# A minibinder against a VRR-NUC domain

The target, a VRR-NUC domain-containing protein from Caudoviricetes: MRAAKVDANQKEIVEALRKIGCTVQILSSVGKGCPDILIGFRGSNYLAELKDGKKPKSEQKLTPDQVKWHSLWNGQVNVINSVEDAIKLVNK

The starting design, an 84-residue minibinder: ESKAEEIERKANDAADILIALYNIIKEYIETLKDYEENKEDWSEEDIEDFIWDVKLTTKLIFLVSKMFIDLVKDLYESIKKVLQ

Structure prediction before any mutation:
């Protein structure tokens, strides 16, 4: 198993969003619980944490850092776990 | 928001999604043509990337089409309320 395979869900979601016309900024390298991506679409911004919905629920839990970041953030933060979820998020 | 404004907004939303669908399909066709024209020069990795892209794009055509239909149905319901 390679790091690229671990990121396969992120690659699929990000590519799907870009194909429908979103701009996507990757934030994964910021760390300390920061959400994975920032999405711009049709005048709105979305912060999103990416989880793999095909994994067991224990593997989809927010880390302690993510829980802290989410609790301190005074805006919306979303959790999405599939291409379908991503498309629903940006198509309000 | 007035009923007229709601209908206009829903119509514009549906139109925007239809445009996105058109662009996705157009890109899909271009990808298939590029494969047809250049596959003899492609590596195994290039072919894997093509297959991945085609599978994703096919899924998106389906999902975006469903969204468009749902938006049109919602728009229809809003219009029907005004006409009743």
């Amino acid at each position: 198993m390679r790091a690229a395979k671990v990121d396969a869900n992120q690659k699929e979601i990000v590519e799907a969003l870009r194909k429908i016309g979103c701009t996507v900024q990757i934030l994964s390298s910021v760390g300390k619980g920061c959400p994975d991506i920032l999405i711009g679409f049709r005048g709105s911004n979305y912060l999103a944490e990416l989880k793999d919905g095909k994994k067991p629920k224990s593997e989809q839990k927010l880390t302690p850092d993510q829980v802290k970041w989410h609790s301190l953030w005074n805006g919306q933060v979303n959790v999405i776990n599939s291409v379908e979820d991503a498309i629903k998020l940006v198509n309000k | 928001e007035s009923k007229a404004e709601e209908i206009e907004r829903k119509a514009n939303d549906a139109a925007d999604i239809l445009i996105a669908l058109y662009n996705i399909i157009k890109e899909y066709i271009e990808t298939l043509k590029d494969y047809e024209e250049n596959k003899e020069d492609w590596s195994e990795e290039d072919i894997e990337d093509f297959i991945w892209d085609v599978k994703l794009t096919t899924k998106l055509i389906f999902l975006v089409s469903k969204m468009f239909i749902d938006l049109v149905k919602d728009l229809y319901e809003s219009i029907k309320k005004v006409l009743q």

The target's site spans a helical stretch carrying K11, E12, E15, A16, K19 and I20, and another carrying V83, E84, I87 and N91. Beside them lie F41, on a strand, and the loop residues R42 and K54. The binder meets this surface with helices 1 and 2.

All structures and binding outcomes here are computed predictions, not experimental measurements. Each mutant is built on, and compared with, the best design so far, called the incumbent. Mutations are always in the binder, and target residues are marked as such.

## Around target K19 and I20

Q: What does L60→E + L63→M do in helix 2?

A: The modelled interaction gets much weaker. Binder L60 lies against target A16, K19 and I87, and L63 against target E84, but the mutant has no reliable placement. Burying a carboxylate among mostly nonpolar neighbors is a likely cost, though the two mutations are not separated.

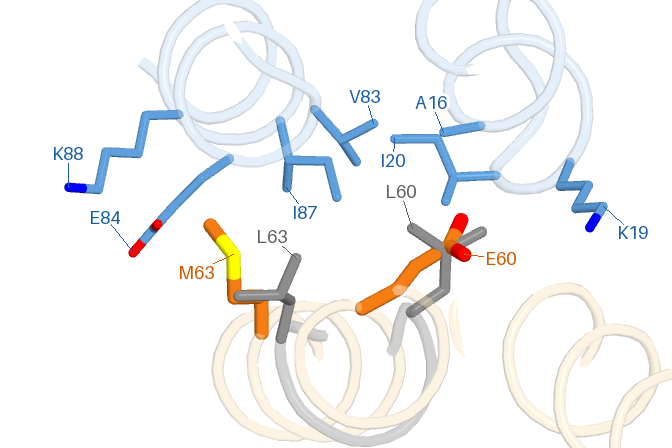
L60→E + L63→M near target A16, K19, E84 and I87, with old side chains gray, new ones orange and target residues blue. These views use one predicted model apiece and draw its polar contacts as dashes; a bond that most other predictions lack is treated as absent in the text.

Q: How does I24→D + D53→Y fare, with one mutation in each helix?

A: The calculation disfavors it. Binder I24 rests on target I20, and D53 forms a salt bridge with target K19. The mutant's docking is uncertain, but putting a charge at a hydrophobic contact and removing one from an ion pair could both hurt.

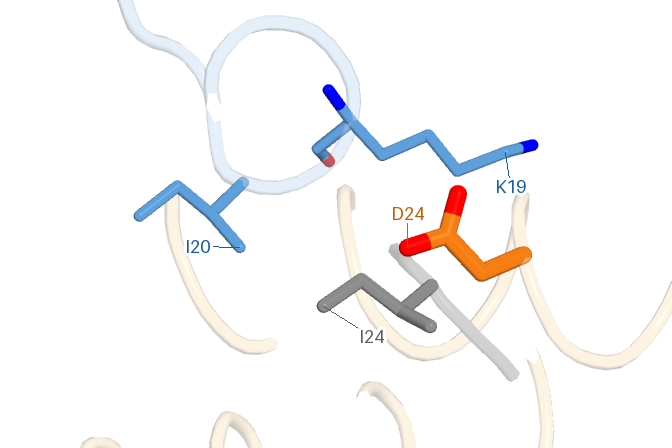
I24→D beside target K19 and I20.

Q: What about I24→V alone?

A: The modelled interaction gets stronger, and this mutant becomes the incumbent. Valine touches target I20 as isoleucine does, so the contacts leave the gain unexplained. Perhaps a branched nonpolar side chain one carbon smaller fits more comfortably.

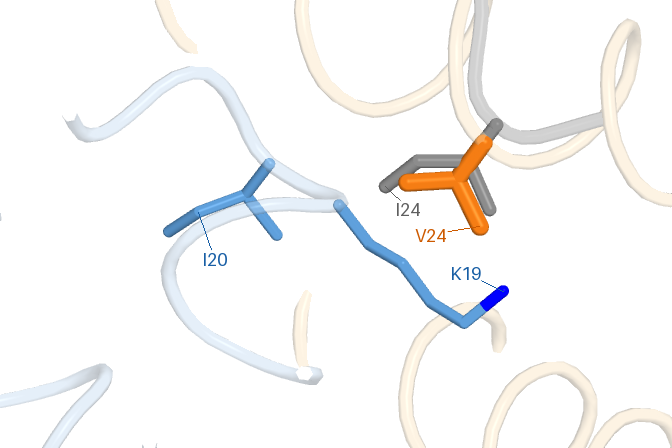
I24→V with target K19 and I20.

Q: What follows from D53→M?

A: The modelled interaction weakens. Methionine escapes the aspartate's repulsion from target E15 and lies against target K19, but cannot form the salt bridge. Farther away, binder D13 gains packing on target R42, while D16 loses its hold on that arginine and I17 leaves target N91. The charge pair at 53 seems worth its unfavorable neighbor.

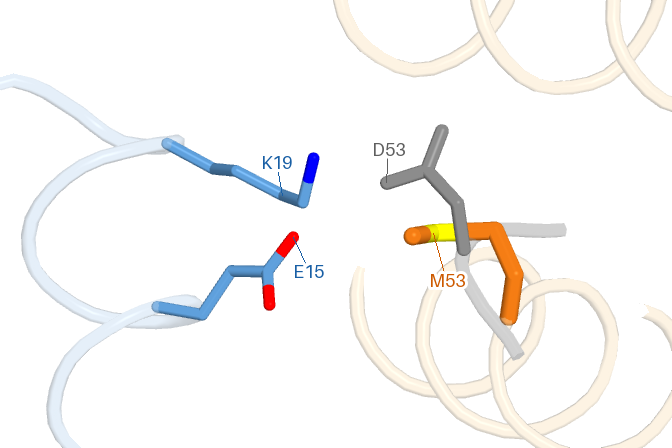
D53→M near target E15 and K19.

## The target's R42 loop and the central patch

Q: How does helix 1 take I7→L + D13→Y + Y28→L?

A: The modelled interaction is essentially unchanged, so the incumbent stays. Binder positions 7 and 28 have no lasting target contact before or after. Y13 replaces a salt bridge to target R42 with packing on target R42 and N91, plus a hydrogen bond to the latter. Binder I17 moves from target N91 to F41. The exchanges appear to balance.

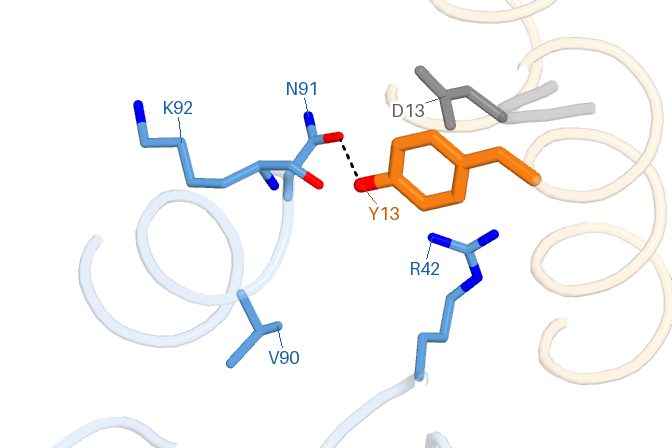
D13→Y among target R42, V90, N91 and K92.

Q: And D13→E + W52→M + L60→I, across both helices?

A: This mutant is strongly disfavored by the calculation and has no dependable pose. In the incumbent, D13 pairs with target R42, W52 covers target K11, E12 and E15, and L60 touches target A16, K19, I20 and I87. Losing the broad indole ring or moving the branch point at 60 could spoil the fit.

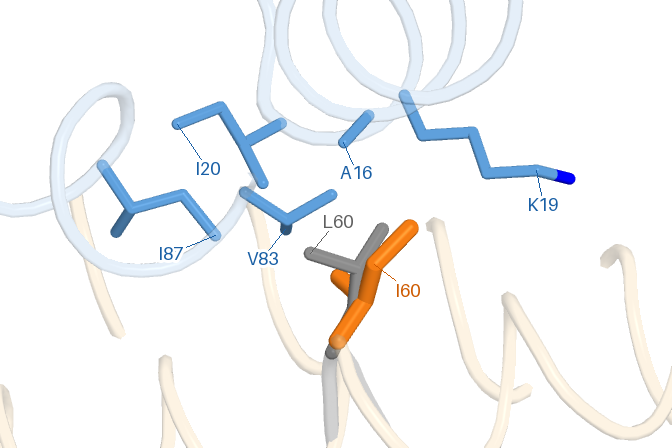
L60→I near target A16, K19, I20 and I87.

Q: What happens with two tyrosines, I17→Y + L56→Y?

A: The calculation has no real preference, and neither is kept. Y17 adds target I87 to its contact with target N91. Y56 still covers target E15 and A16, and trades target K19 for packing and a backbone hydrogen bond at target E12. Binder A20 and N23 gain contact with target I20, but D13 loses its salt bridge to target R42, so gains may offset losses.

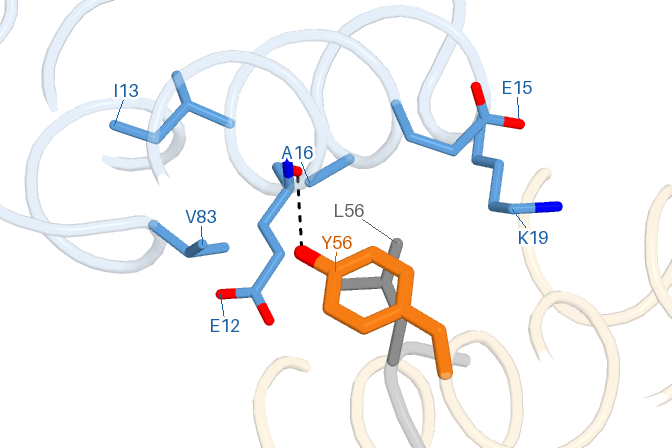
L56→Y beside target E12, E15, A16 and K19.

Q: Where does V24→D + W52→D + L60→W lead?

A: To a much weaker modelled interaction, with no trustworthy docking. Plausibly, D24 brings charge against target I20, D52 faces the acidic target E12 and E15, and W60 crowds the space over target A16. Their separate costs are unknown.

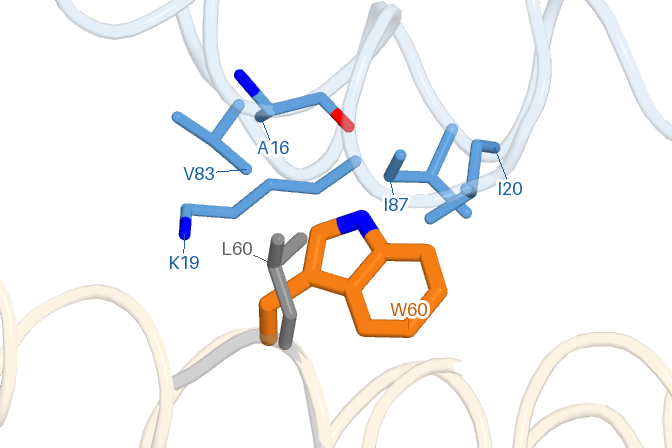
L60→W, with the mutant overlaid on the incumbent's pose, near target A16, K19, I20 and I87.

Q: How does I17→T + T57→Q + L60→M compare?

A: It is disfavored by the calculation, and the binder shifts on the target. T17 exchanges packing on target N91 for a hydrogen bond to target R42, while Q57 loses threonine's hydrogen bond to target K19. M60 keeps target A16 and I87 but lets go of K19 and I20. Binder V24 also leaves target I20, and D16 leaves target R42. The new contacts apparently do not repay these losses.

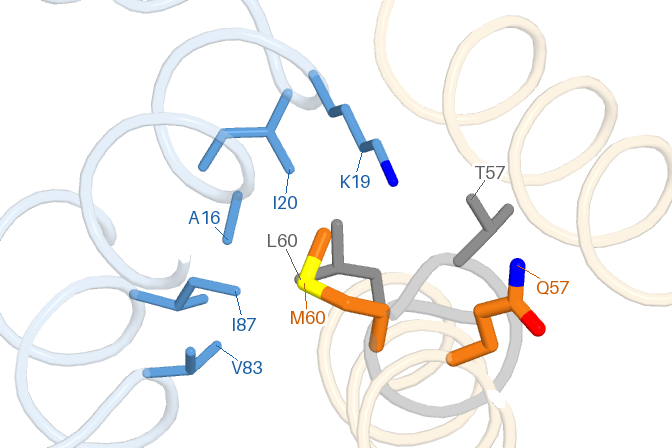
L60→M + T57→Q near target A16, K19, I20 and I87.

Q: Does side-chain length matter in D13→E + E27→D?

A: The modelled interaction stays about level, and the incumbent remains. E13 loses the salt bridge to target R42. The shorter D27 still pairs with target K19 and no longer sits close to target E15. Either the bridge from position 13 is worth little, or reduced repulsion makes up for it.

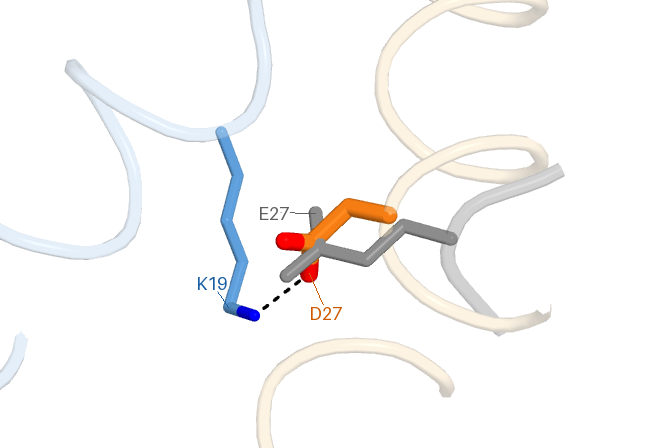
E27→D beside target K19.

## Target F41 and the helix from V83 to N91

Q: What comes of A20→I + M67→L?

A: The modelled interaction gets much stronger, and both mutations enter the incumbent. Binder A20 only grazes target I20, whereas isoleucine packs against both target I20 and F41. L67 keeps methionine's contact with target N91 but gives up target I87 and K88. Binder L63 now reaches target V83, and K66 pairs with target E84, although D13 loses its bridge to target R42. Filling a hydrophobic gap at 20 is an attractive explanation, but the credit belongs to the pair.

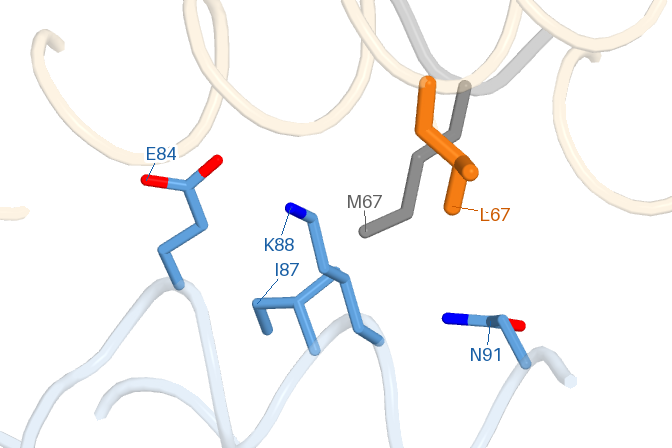
M67→L along target E84, I87, K88 and N91.

Q: What is the effect of I20→Q + L63→I?

A: The modelled interaction hardly changes, so neither is adopted. Binder Q20 preserves the packing on target I20 and F41 and adds a hydrogen bond to target N91. I63 adds target I87 to its contacts with target V83 and E84. A polar group seems tolerable at 20, perhaps because its amide finds a partner.

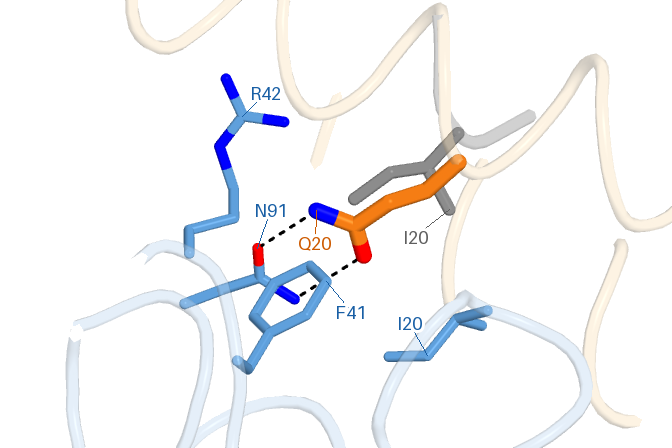
I20→Q with target I20, F41, R42 and N91.

Q: And I20→L + D53→E, which preserve chemical class?

A: The calculation strongly disfavors them. Binder L20 still touches target I20 and F41. E53 still pairs with target K19, now also packing against it, and stays close to target E15. Binder T57 loses its hydrogen bond to target K19, perhaps because the longer acid disturbs that lysine, but the contacts hardly explain so large a drop.

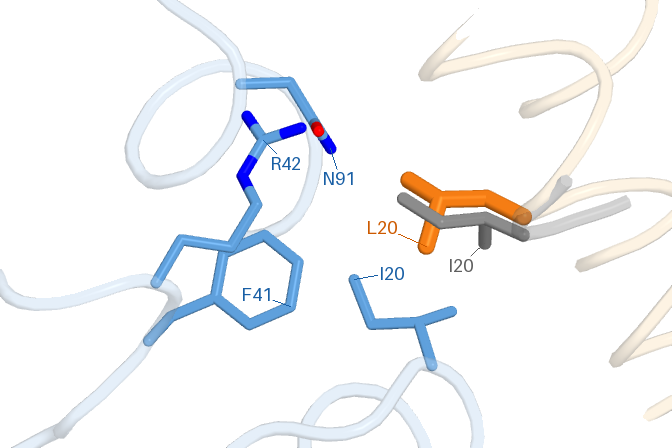
I20→L with target I20, F41, R42 and N91.

Q: How does helix 2 respond to K59→L + V64→S?

A: The modelled interaction gets weaker. L59 touches target V83 but gives up lysine's salt bridge to target E12. Binder V64 just brushes target I20 and I87, and serine makes no stable contact. Losing an ion pair and losing nonpolar surface may both contribute.

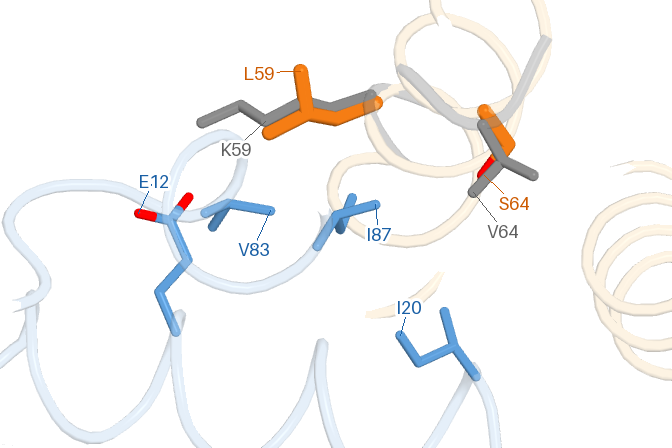
K59→L + V64→S near target E12, I20, V83 and I87.

## Binder helix 2 across target E12, A16 and I87

Q: What does the calculation make of W52→M + L56→I?

A: It disfavors the pair by a wide margin. Tryptophan spreads over target K11, E12 and E15, while methionine scarcely reaches E15. I56 retains leucine's contacts with target E12, E15, A16 and K19, and binder K66 loses its bridge to target E84. The missing ring is the likelier cause, though it is not tested alone.

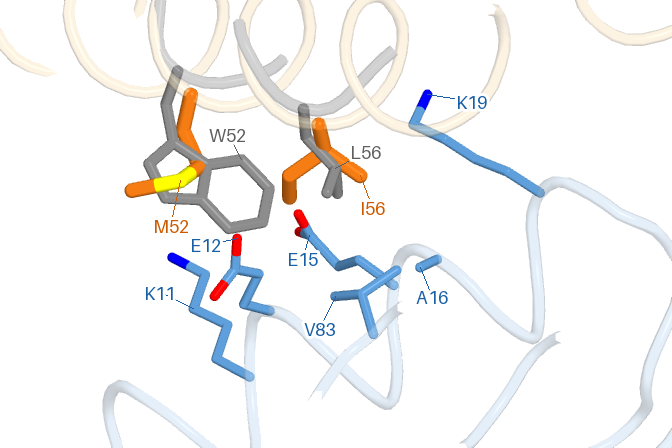
W52→M + L56→I along target K11, E12, E15, A16 and K19.

Q: What about L56→Y + L60→M, one helical turn apart?

A: The modelled interaction becomes far weaker, and the binder's position is uncertain. Both leucines rest on target A16 and K19. Y56 appears earlier in a mutant that comes out level and M60 in a disfavored one, which casts suspicion on methionine or on the combination, though the incumbent has since changed.

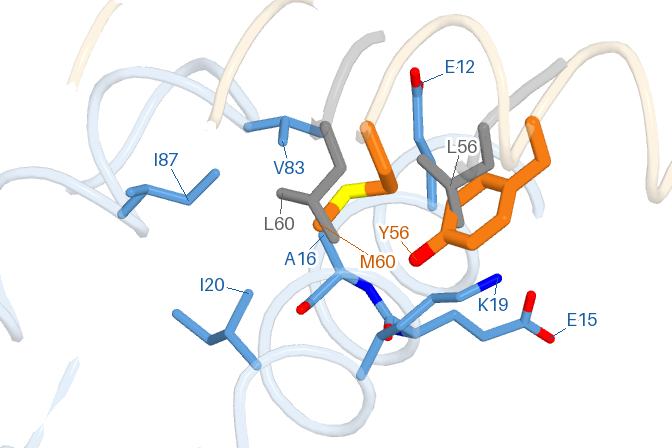
L56→Y + L60→M over target E12, A16, K19 and I87.

Q: How does I17→V + T57→Y + V64→I turn out?

A: The calculation favors it, and all three are carried forward. V17 maintains contact with target N91. Y57 hydrogen-bonds to target K19, as threonine does, and also packs against it. I64 turns a glancing touch into packing on target I87. Binder K59 gains target V83 while L56 loses target E12. The larger side chains probably fill out the interface, but no single contribution is isolated.

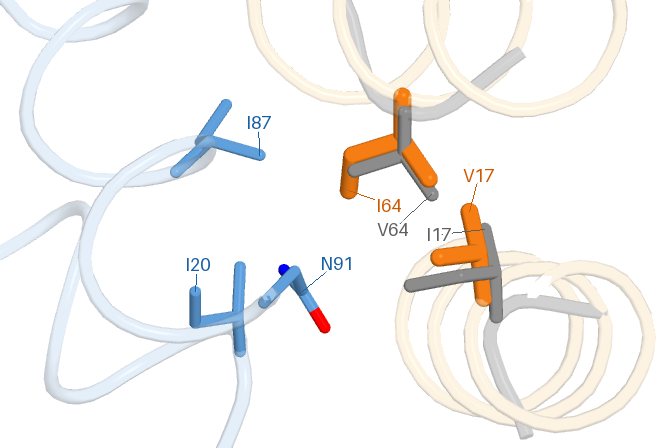
V64→I + I17→V near target I20, I87 and N91.

Q: What does L56→H do by itself?

A: The modelled interaction gets much weaker. Leucine covers target E15, A16 and K19, but histidine touches only target E12, and binder K59 loses target V83. Since Y56 can stay on target A16 in a mutant that comes out level, the trouble is probably the abandoned patch rather than a ring as such.

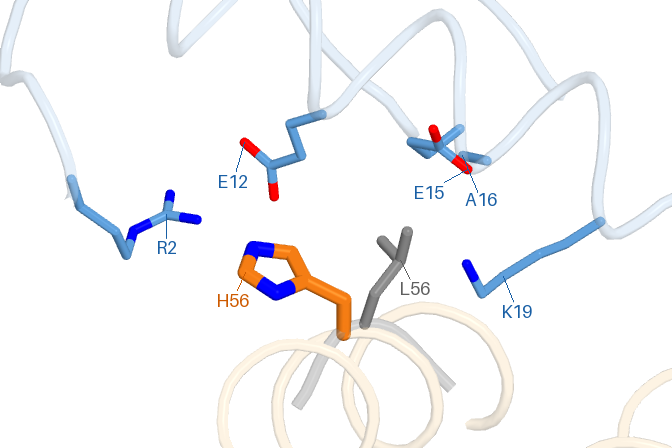
L56→H near target E12, E15, A16 and K19.

Q: And L56→V + Y57→L + L60→V, all in helix 2?

A: This mutant is disfavored by the calculation. V56 loses target K19, L57 touches that lysine without a hydrogen bond, and V60 keeps only target A16. Binder V17 also leaves target N91. A salt bridge from E27 to target K19 and a hydrogen bond from W52 to target E15 appear, but seem insufficient to offset the shorter reach of the valines.

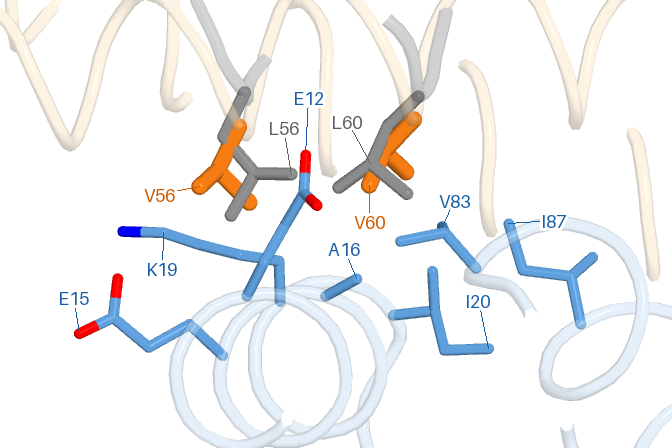
L56→V + L60→V over target E15, A16, K19, I20 and I87.

## The whole interface

The best design carries I17→V + A20→I + I24→V + T57→Y + V64→I + M67→L. Its modelled interaction is much stronger than the starting design's, and its interface is predicted with confidence.

Its sequence: ESKAEEIERKANDAADVLIILYNVIKEYIETLKDYEENKEDWSEEDIEDFIWDVKLYTKLIFLISKLFIDLVKDLYESIKKVLQ

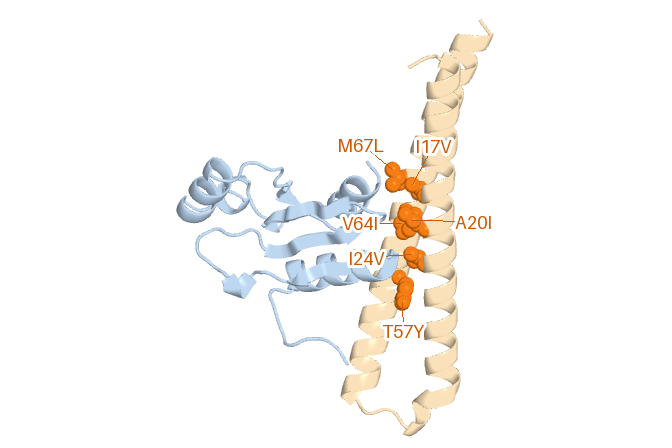
The final complex, with the target pale blue, the binder pale orange and side chains that differ from the start as orange spheres.

The predictions favor a nonpolar center over target A16, I20, F41 and I87. Binder L56 and L60 form its middle: every mutant replacing L60 is disfavored, though always alongside other mutations, and no replacement of L56 helps. Around them, the calculation prefers valine at 24, more bulk than alanine at 20, and W52's broad ring over target K11, E12 and E15. Binder V17, L63, I64 and L67 extend the packing along the target helix from V83 to N91.

At the rim, the favored design pairs binder D53 with target K19, K59 with target E12, D16 with target R42 and K66 with target E84. Binder Y57 gives target K19 both packing and a hydrogen bond. Binder position 13 seems more forgiving.

The predictions argue against acids at binder positions 24, 52 and 60, histidine at 56, smaller side chains at 52 or 60, and giving up the charges at 53 or 59. Much of this rests on combined mutations, and even swaps within a chemical class can accompany a large predicted loss, so this target appears to want the shape matched as closely as the chemistry.